# Designing a minibinder for the RsbRD N-terminal domain

A phenylalanine in a loop, flanked by helices, marks this site on the N-terminal domain of the bacterial RsbT co-antagonist protein RsbRD. All structures and binding changes here come from computer prediction rather than experiment.

Target: MSLEVLLAQRKNEIIKDWFDRVVETYPADTSTFLKNRKDPFANPVGSTTLQSLKSLYGELLKGLDEKAVISLLDPVIRIRAIQDFTPSQAVGFVFSLKKAIRHILNKELDRNRFEDELRLFEEQIDALSLIAFNIFVACREKIYQLEANEVKNRTFRAFERAGLVCERPEIEPEFRKFNP

Starting 71-residue binder: SDEEEDKLSAEEIIQVIFLLTQILNNGDEEAREKLKEMLSKLSPRQIAYLFFLFNPEEQEIILEILKEIKQ

In silico complex, binder last:
Amino acid sequence: MSLEVLLAQRKNEIIKDWFDRVVETYPADTSTFLKNRKDPFANPVGSTTLQSLKSLYGELLKGLDEKAVISLLDPVIRIRAIQDFTPSQAVGFVFSLKKAIRHILNKELDRNRFEDELRLFEEQIDALSLIAFNIFVACREKIYQLEANEVKNRTFRAFERAGLVCERPEIEPEFRKFNP
Amino acid sequence: SDEEEDKLSAEEIIQVIFLLTQILNNGDEEAREKLKEMLSKLSPRQIAYLFFLFNPEEQEIILEILKEIKQ
Repeated sequence: MSLEVLLAQRKNEIIKDWFDRVVETYPADTSTFLKNRKDPFANPVGSTTLQSLKSLYGELLKGLDEKAVISLLDPVIRIRAIQDFTPSQAVGFVFSLKKAIRHILNKELDRNRFEDELRLFEEQIDALSLIAFNIFVACREKIYQLEANEVKNRTFRAFERAGLVCERPEIEPEFRKFNP
Repeated sequence: SDEEEDKLSAEEIIQVIFLLTQILNNGDEEAREKLKEMLSKLSPRQIAYLFFLFNPEEQEIILEILKEIKQ
């Protein structure tokens, strides 16, 4: 039996363990809510997270397709970027898949010589983590740009009301496109 | 003025992420109606703020819904 077959057979247990580890990055009462609230419209964080983990696991079993995994990672990483996680907290959940696999498969890994297969699979998880980091940085940069523009606008308006300046600060042109 | 007047809450942004994900992945009509309801309550500045966070495919969905609201 190959490692790939074993990873597919134990998929639901591995994803459940992985999900539990991911939501444990939240405070305990929030983690309990994310695990237990089943209505996806009442629990968008838990629902989006679980959906992404299921799809990511499926893609990893096929091999790493960078475009596919970007689209699957993006919603969960954007949520974590908005929730003000540190970079390690936001993307570190990808590494916890390694722990989930070793926890669920610990007997099979002890009995069998999967060391080389597991190492190669874990290299794909490492590559996925780097992709997640790039998504996080891009999203956090957009958030910082929005916040910086807002600070400039508030500061300019305060000075304008006090009669101290006449020029408007620079703002991103894309915001102006969407003023109906 | 108060910074919250023009800002979306983290919960609001997260809800939009979830709804767009359901629309894109599943064609979820309930998610689309909920997004329409949510966008109808936002100011133009809030929509522009939100818009910057999303990719062109997601932006296209938001624009389609905004056109429906104006009708």

Each design modifies the incumbent, the best binder so far, and is compared with it. Substitutions are always in the binder, and the residues they touch belong to the target.

## Around the target's F41 loop

Q: Binder F18, in helix 2, rests against P40, F41 and P44. What does F18Y do?

A: Computed binding goes down sharply. Y18 keeps those partners and reaches S47, but binder A31 leaves F41. The added hydroxyl may fit poorly in this nonpolar spot.

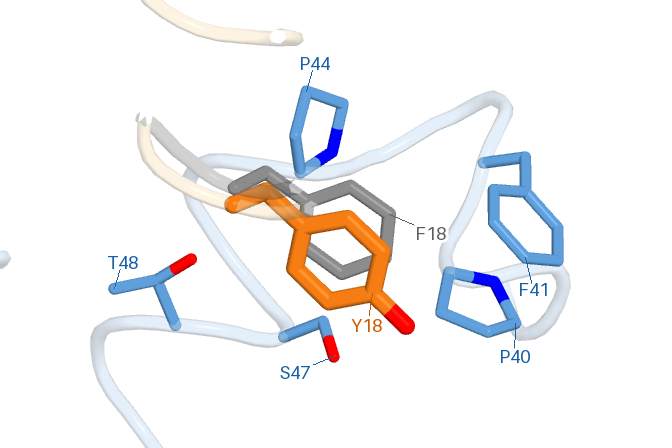
F18Y beside target P40, F41, P44 and S47, with the old side chain gray, the new one orange and target residues blue. Throughout, dashed lines are the polar contacts of just the one model drawn; the description keeps to bonds found in a majority of the models.

Q: Binder E30, in helix 3, leans on F41. How does the greasier E30I fare?

A: It ranks about level with the incumbent, which stays. I30 also touches F41, so glutamate's carbon chain may already be enough.

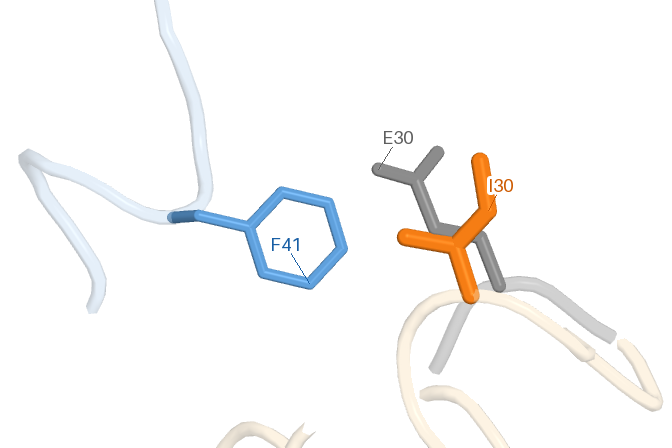
E30I beside target F41.

Q: In the binder, E3 forms a salt bridge with R154, L19 touches F41, and T21 grazes Q51 and P75. What about E3D+L19A+T21V?

A: This is a far poorer predicted binder. D3 shifts its salt bridge to R157, A19 loses F41, and V21 settles against P75. No single substitution can be blamed.

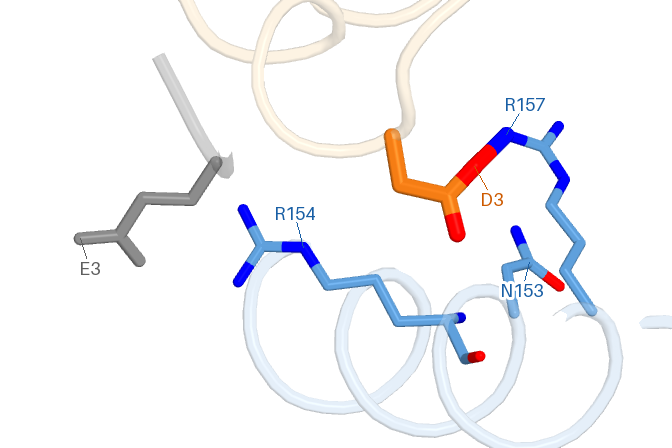
E3D near target R154 and R157, with the old binder overlaid on the new pose.

Q: Binder A31 meets F41 with only a methyl group. What happens with A31G?

A: The design is predicted to bind more weakly. G31 has no lasting target contact, and glycine may also loosen helix 3.

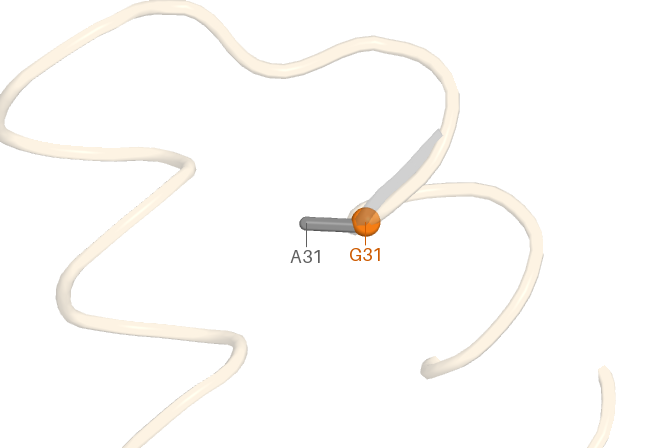
A31G, with the old binder overlaid on the new pose.

Q: Binder S1 has no stable partner, Q22 hydrogen-bonds to Q51, and K70 touches P180. How does S1E+Q22L+K70E rank?

A: Much lower. L22 trades the hydrogen bond for contact with F41, while E1 and E70 stay clear of the target. The lost bond is one possible cause among several.

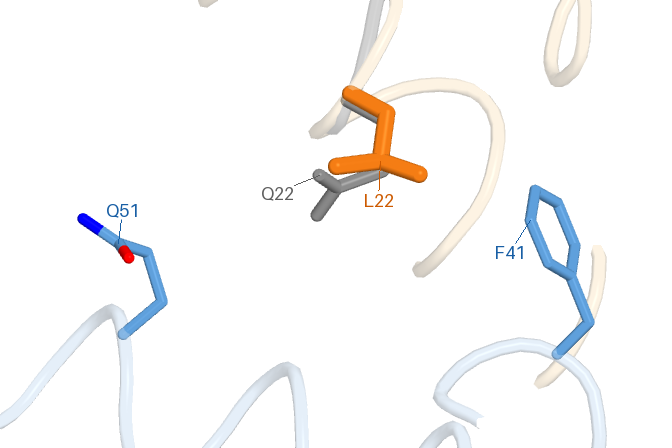
Q22L with target F41 and Q51.

Q: Binder Q15, in helix 2, hydrogen-bonds to the backbone of F41. What follows from Q15M?

A: Computed binding goes up, making this the incumbent. M15 gives up the bond and lies against target P44. A flexible nonpolar chain probably suits the proline ring better than an amide does.

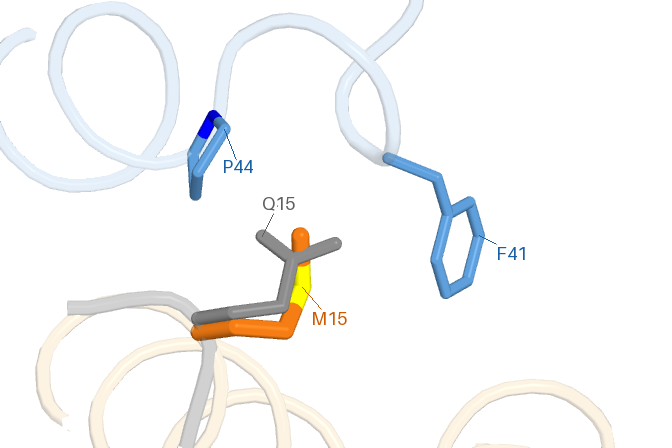
Q15M with target F41 and P44.

Q: With M15 in place, binder F18 still touches P40, F41 and P44. How does F18Y do here?

A: It ranks lower. Y18 again reaches S47, and binder M15 and K34 gain F41, but A31 loses it. The hydroxyl seems to rearrange packing around the loop.

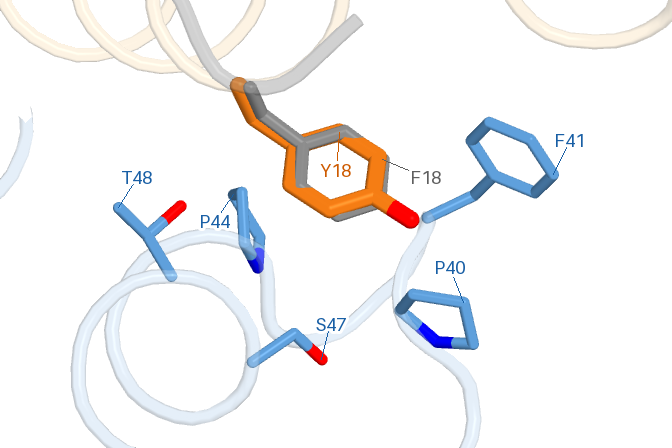
F18Y with target P40, F41, P44 and S47.

## The target's L146 helix and the interface edges

Q: Binder Y49, in helix 4, sits against L146. What does Y49Q bring?

A: A better predicted binder, and the new incumbent. Q49 keeps L146 and hydrogen-bonds to E150, while binder L53 gains K142 and K34 regains F41. A slimmer polar chain plausibly suits this border between nonpolar and charged surface.

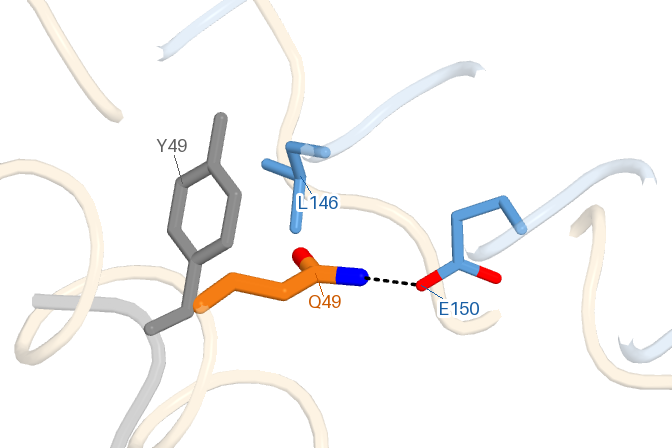
Y49Q with target L146 and E150.

Q: Binder I13 touches I82, while binder P44 and F51 have no stable partners. What about I13A+P44E+F51M?

A: Computed binding is essentially unchanged, and the incumbent stays. A13 only brushes I82, and E44 and M51 remain unengaged. Bulk at position 13 appears dispensable, unless the other substitutions compensate.

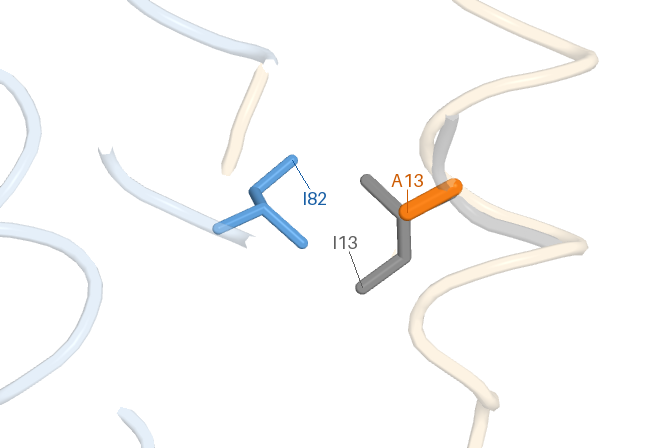
I13A beside target I82.

Q: In the incumbent, E4 forms a salt bridge with R154, F18 covers P40, F41 and P44, and E30 touches F41. How does E4A+F18Y+E30K fare?

A: It is predicted to bind more weakly. A4 loses R154, K30 only grazes F41, and Y18 adds S47. Binder K7 gains a salt bridge with E147, but A31 leaves F41. Tyrosine is a suspect, though it is not isolated here.

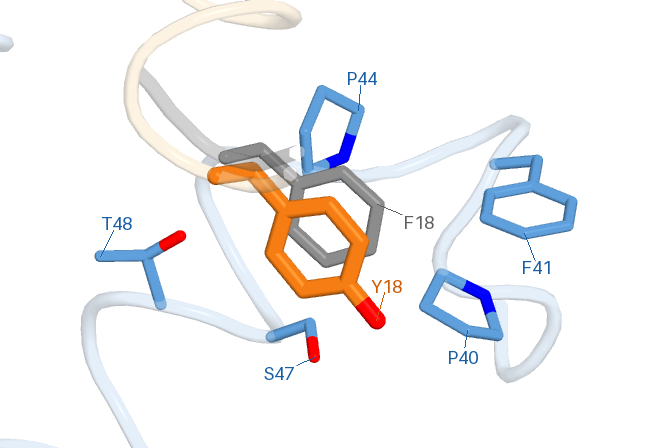
F18Y with target P40, F41, P44 and S47.

Q: Binder L19 touches F41, while binder P44 and A48, in helix 4, hold no lasting contacts. What comes of L19A+P44E+A48G?

A: It ranks higher and becomes the incumbent. None of the new residues engages the target, so contacts do not explain the gain, and the credit cannot be divided. L19A was also in an earlier, much poorer predicted binder, so a group's result says little about each member.

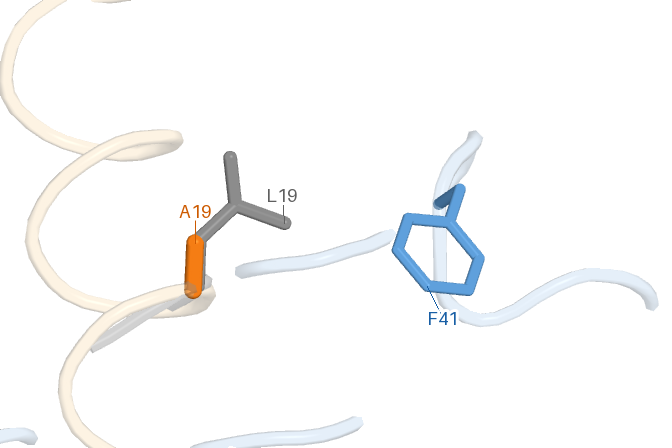
L19A near target F41.

Q: Binder F18, now next to A19, retains P40, F41 and P44. What does F18Y do in this setting?

A: Computed binding drops steeply. Y18 keeps the same partners without reaching S47, and binder A31 again loses F41. Disturbed packing around the loop is thus a likelier cause than the serine contact.

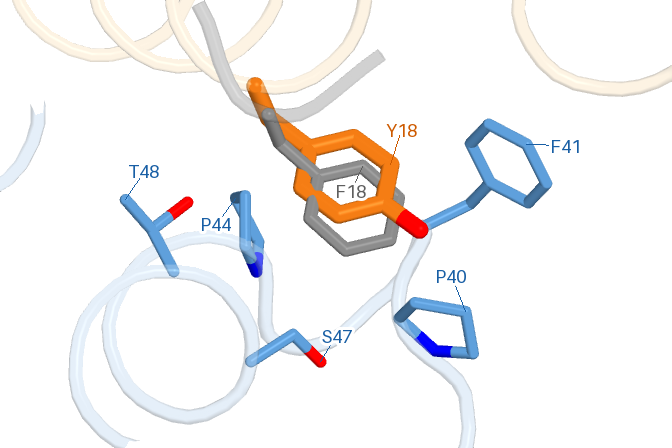
F18Y with target P40, F41, P44 and S47.

Q: Binder F51, in helix 4, has no stable partner. How does F51M rank on its own?

A: About the same, so it is not kept. M51 also stays off the target, which probably explains the tolerance.

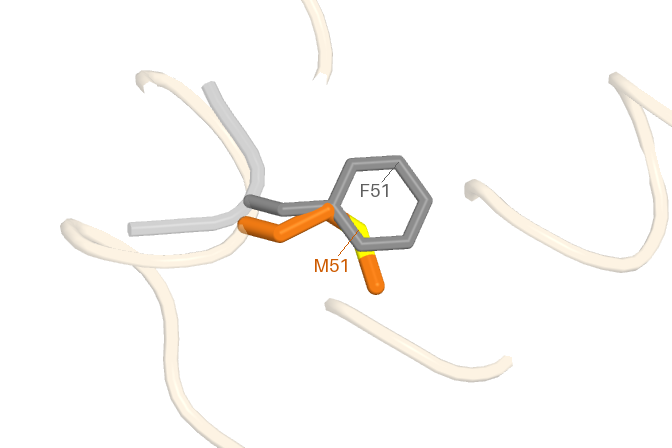
F51M in the binder, with no target residue close enough to draw.

## The surface around the target's I79 and I82

Q: Binder I14, in helix 2, nestles among target P44, V45, I79 and Q83. What happens with I14Y?

A: The design is predicted to bind far more weakly. Y14 keeps those neighbours, adds I82 and hydrogen-bonds to Q83, but binder L53 loses K142. Despite its extra contacts, the ring may fit poorly in a space suited to isoleucine.

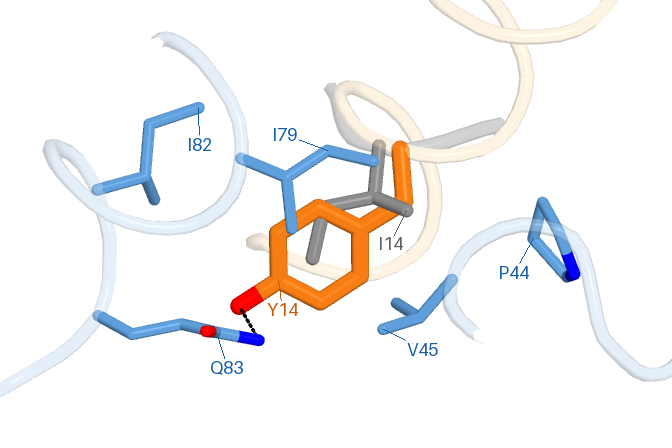
I14Y among target P44, V45, I79, I82 and Q83.

Q: How does I14M fare in that same cluster of target P44, V45, I79 and Q83?

A: It ranks much lower. The predicted pose is too uncertain to read contacts from. Taken with tyrosine, this suggests that isoleucine's compact, branched shape matters beyond being nonpolar.

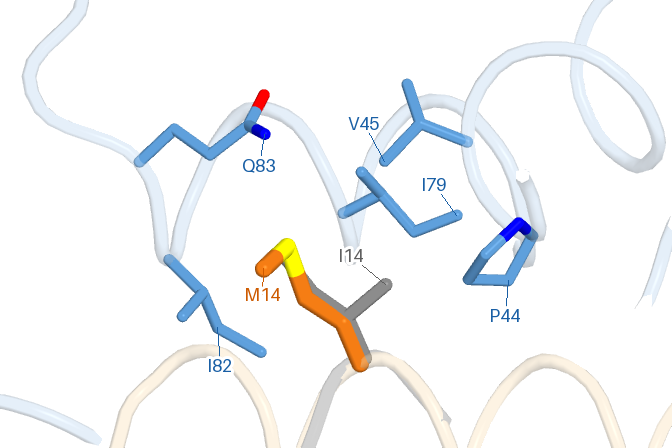
I14M overlaid on the earlier design's pose, with target P44, V45, I79, I82 and Q83.

Q: Binder F18 touches P40, F41 and P44, while N55 and L66 have no steady partners. What about F18Y+N55Y+L66V?

A: Computed binding goes down a long way. Y18 keeps its partners, Y55 hydrogen-bonds to D74 and leans on R78, and V66 stays off the target. F18Y could account for the drop, leaving the other substitutions' effects unknown.

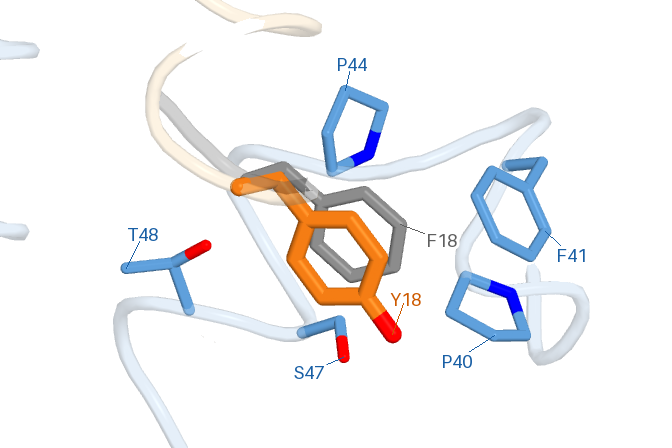
F18Y with target P40, F41, P44 and S47.

Q: Binder L53, in helix 4, lies against K142, I143 and L146. What does L53Y do?

A: It gives a much poorer predicted binder. Y53 keeps I143 and reaches I82 but abandons K142 and L146, and binder E3 loses its salt bridge with R154. The larger ring probably shifts how the binder sits.

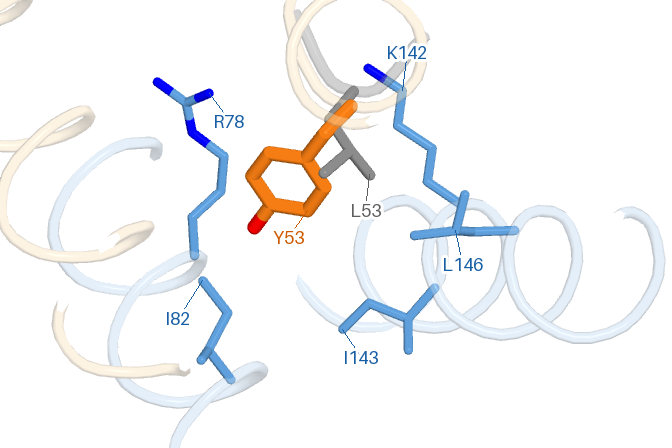
L53Y with target I82, K142, I143 and L146.

## The whole interface

The best design carries Q15M+L19A+P44E+A48G+Y49Q. It ranks far higher than the start, and its interface is confidently predicted.

Final binder: SDEEEDKLSAEEIIMVIFALTQILNNGDEEAREKLKEMLSKLSERQIGQLFFLFNPEEQEIILEILKEIKQ

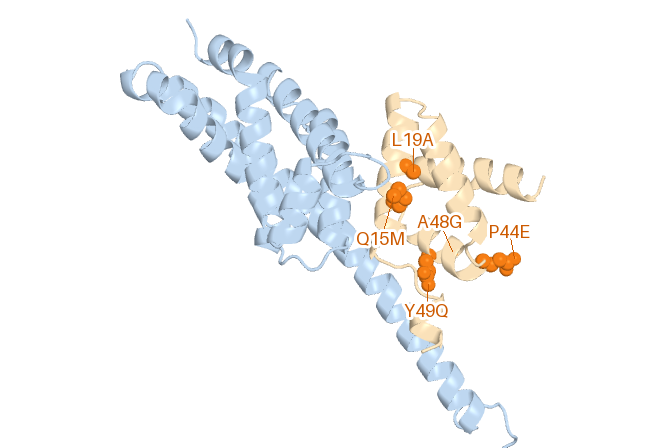
The final complex, with the target pale blue, the binder pale orange and side chains that differ from the start as orange spheres.

The predictions favor a closely fitted nonpolar face on binder helix 2: isoleucine at 14 against target V45 and I79, methionine at 15 on target P44, and phenylalanine at 18 against the F41 loop. Alanine at 31 supports that loop from helix 3.

On helix 4, they favor leucine at 53 and glutamine at 49 against target L146, although Q49's hydrogen bond to E150 does not persist in the final model. Binder I17 on I79, F52 on L146, and the salt bridges from binder E3, R45 and E58 to target R154, E150 and R78 complete the main contacts, but none is tested alone. Positions 30 and 51 tolerate the single swaps tried.

The predictions argue against tyrosine at 14, 18 or 53, methionine at 14 and glycine at 31. On this target, added contacts do not appear to make up for a side chain that fits poorly.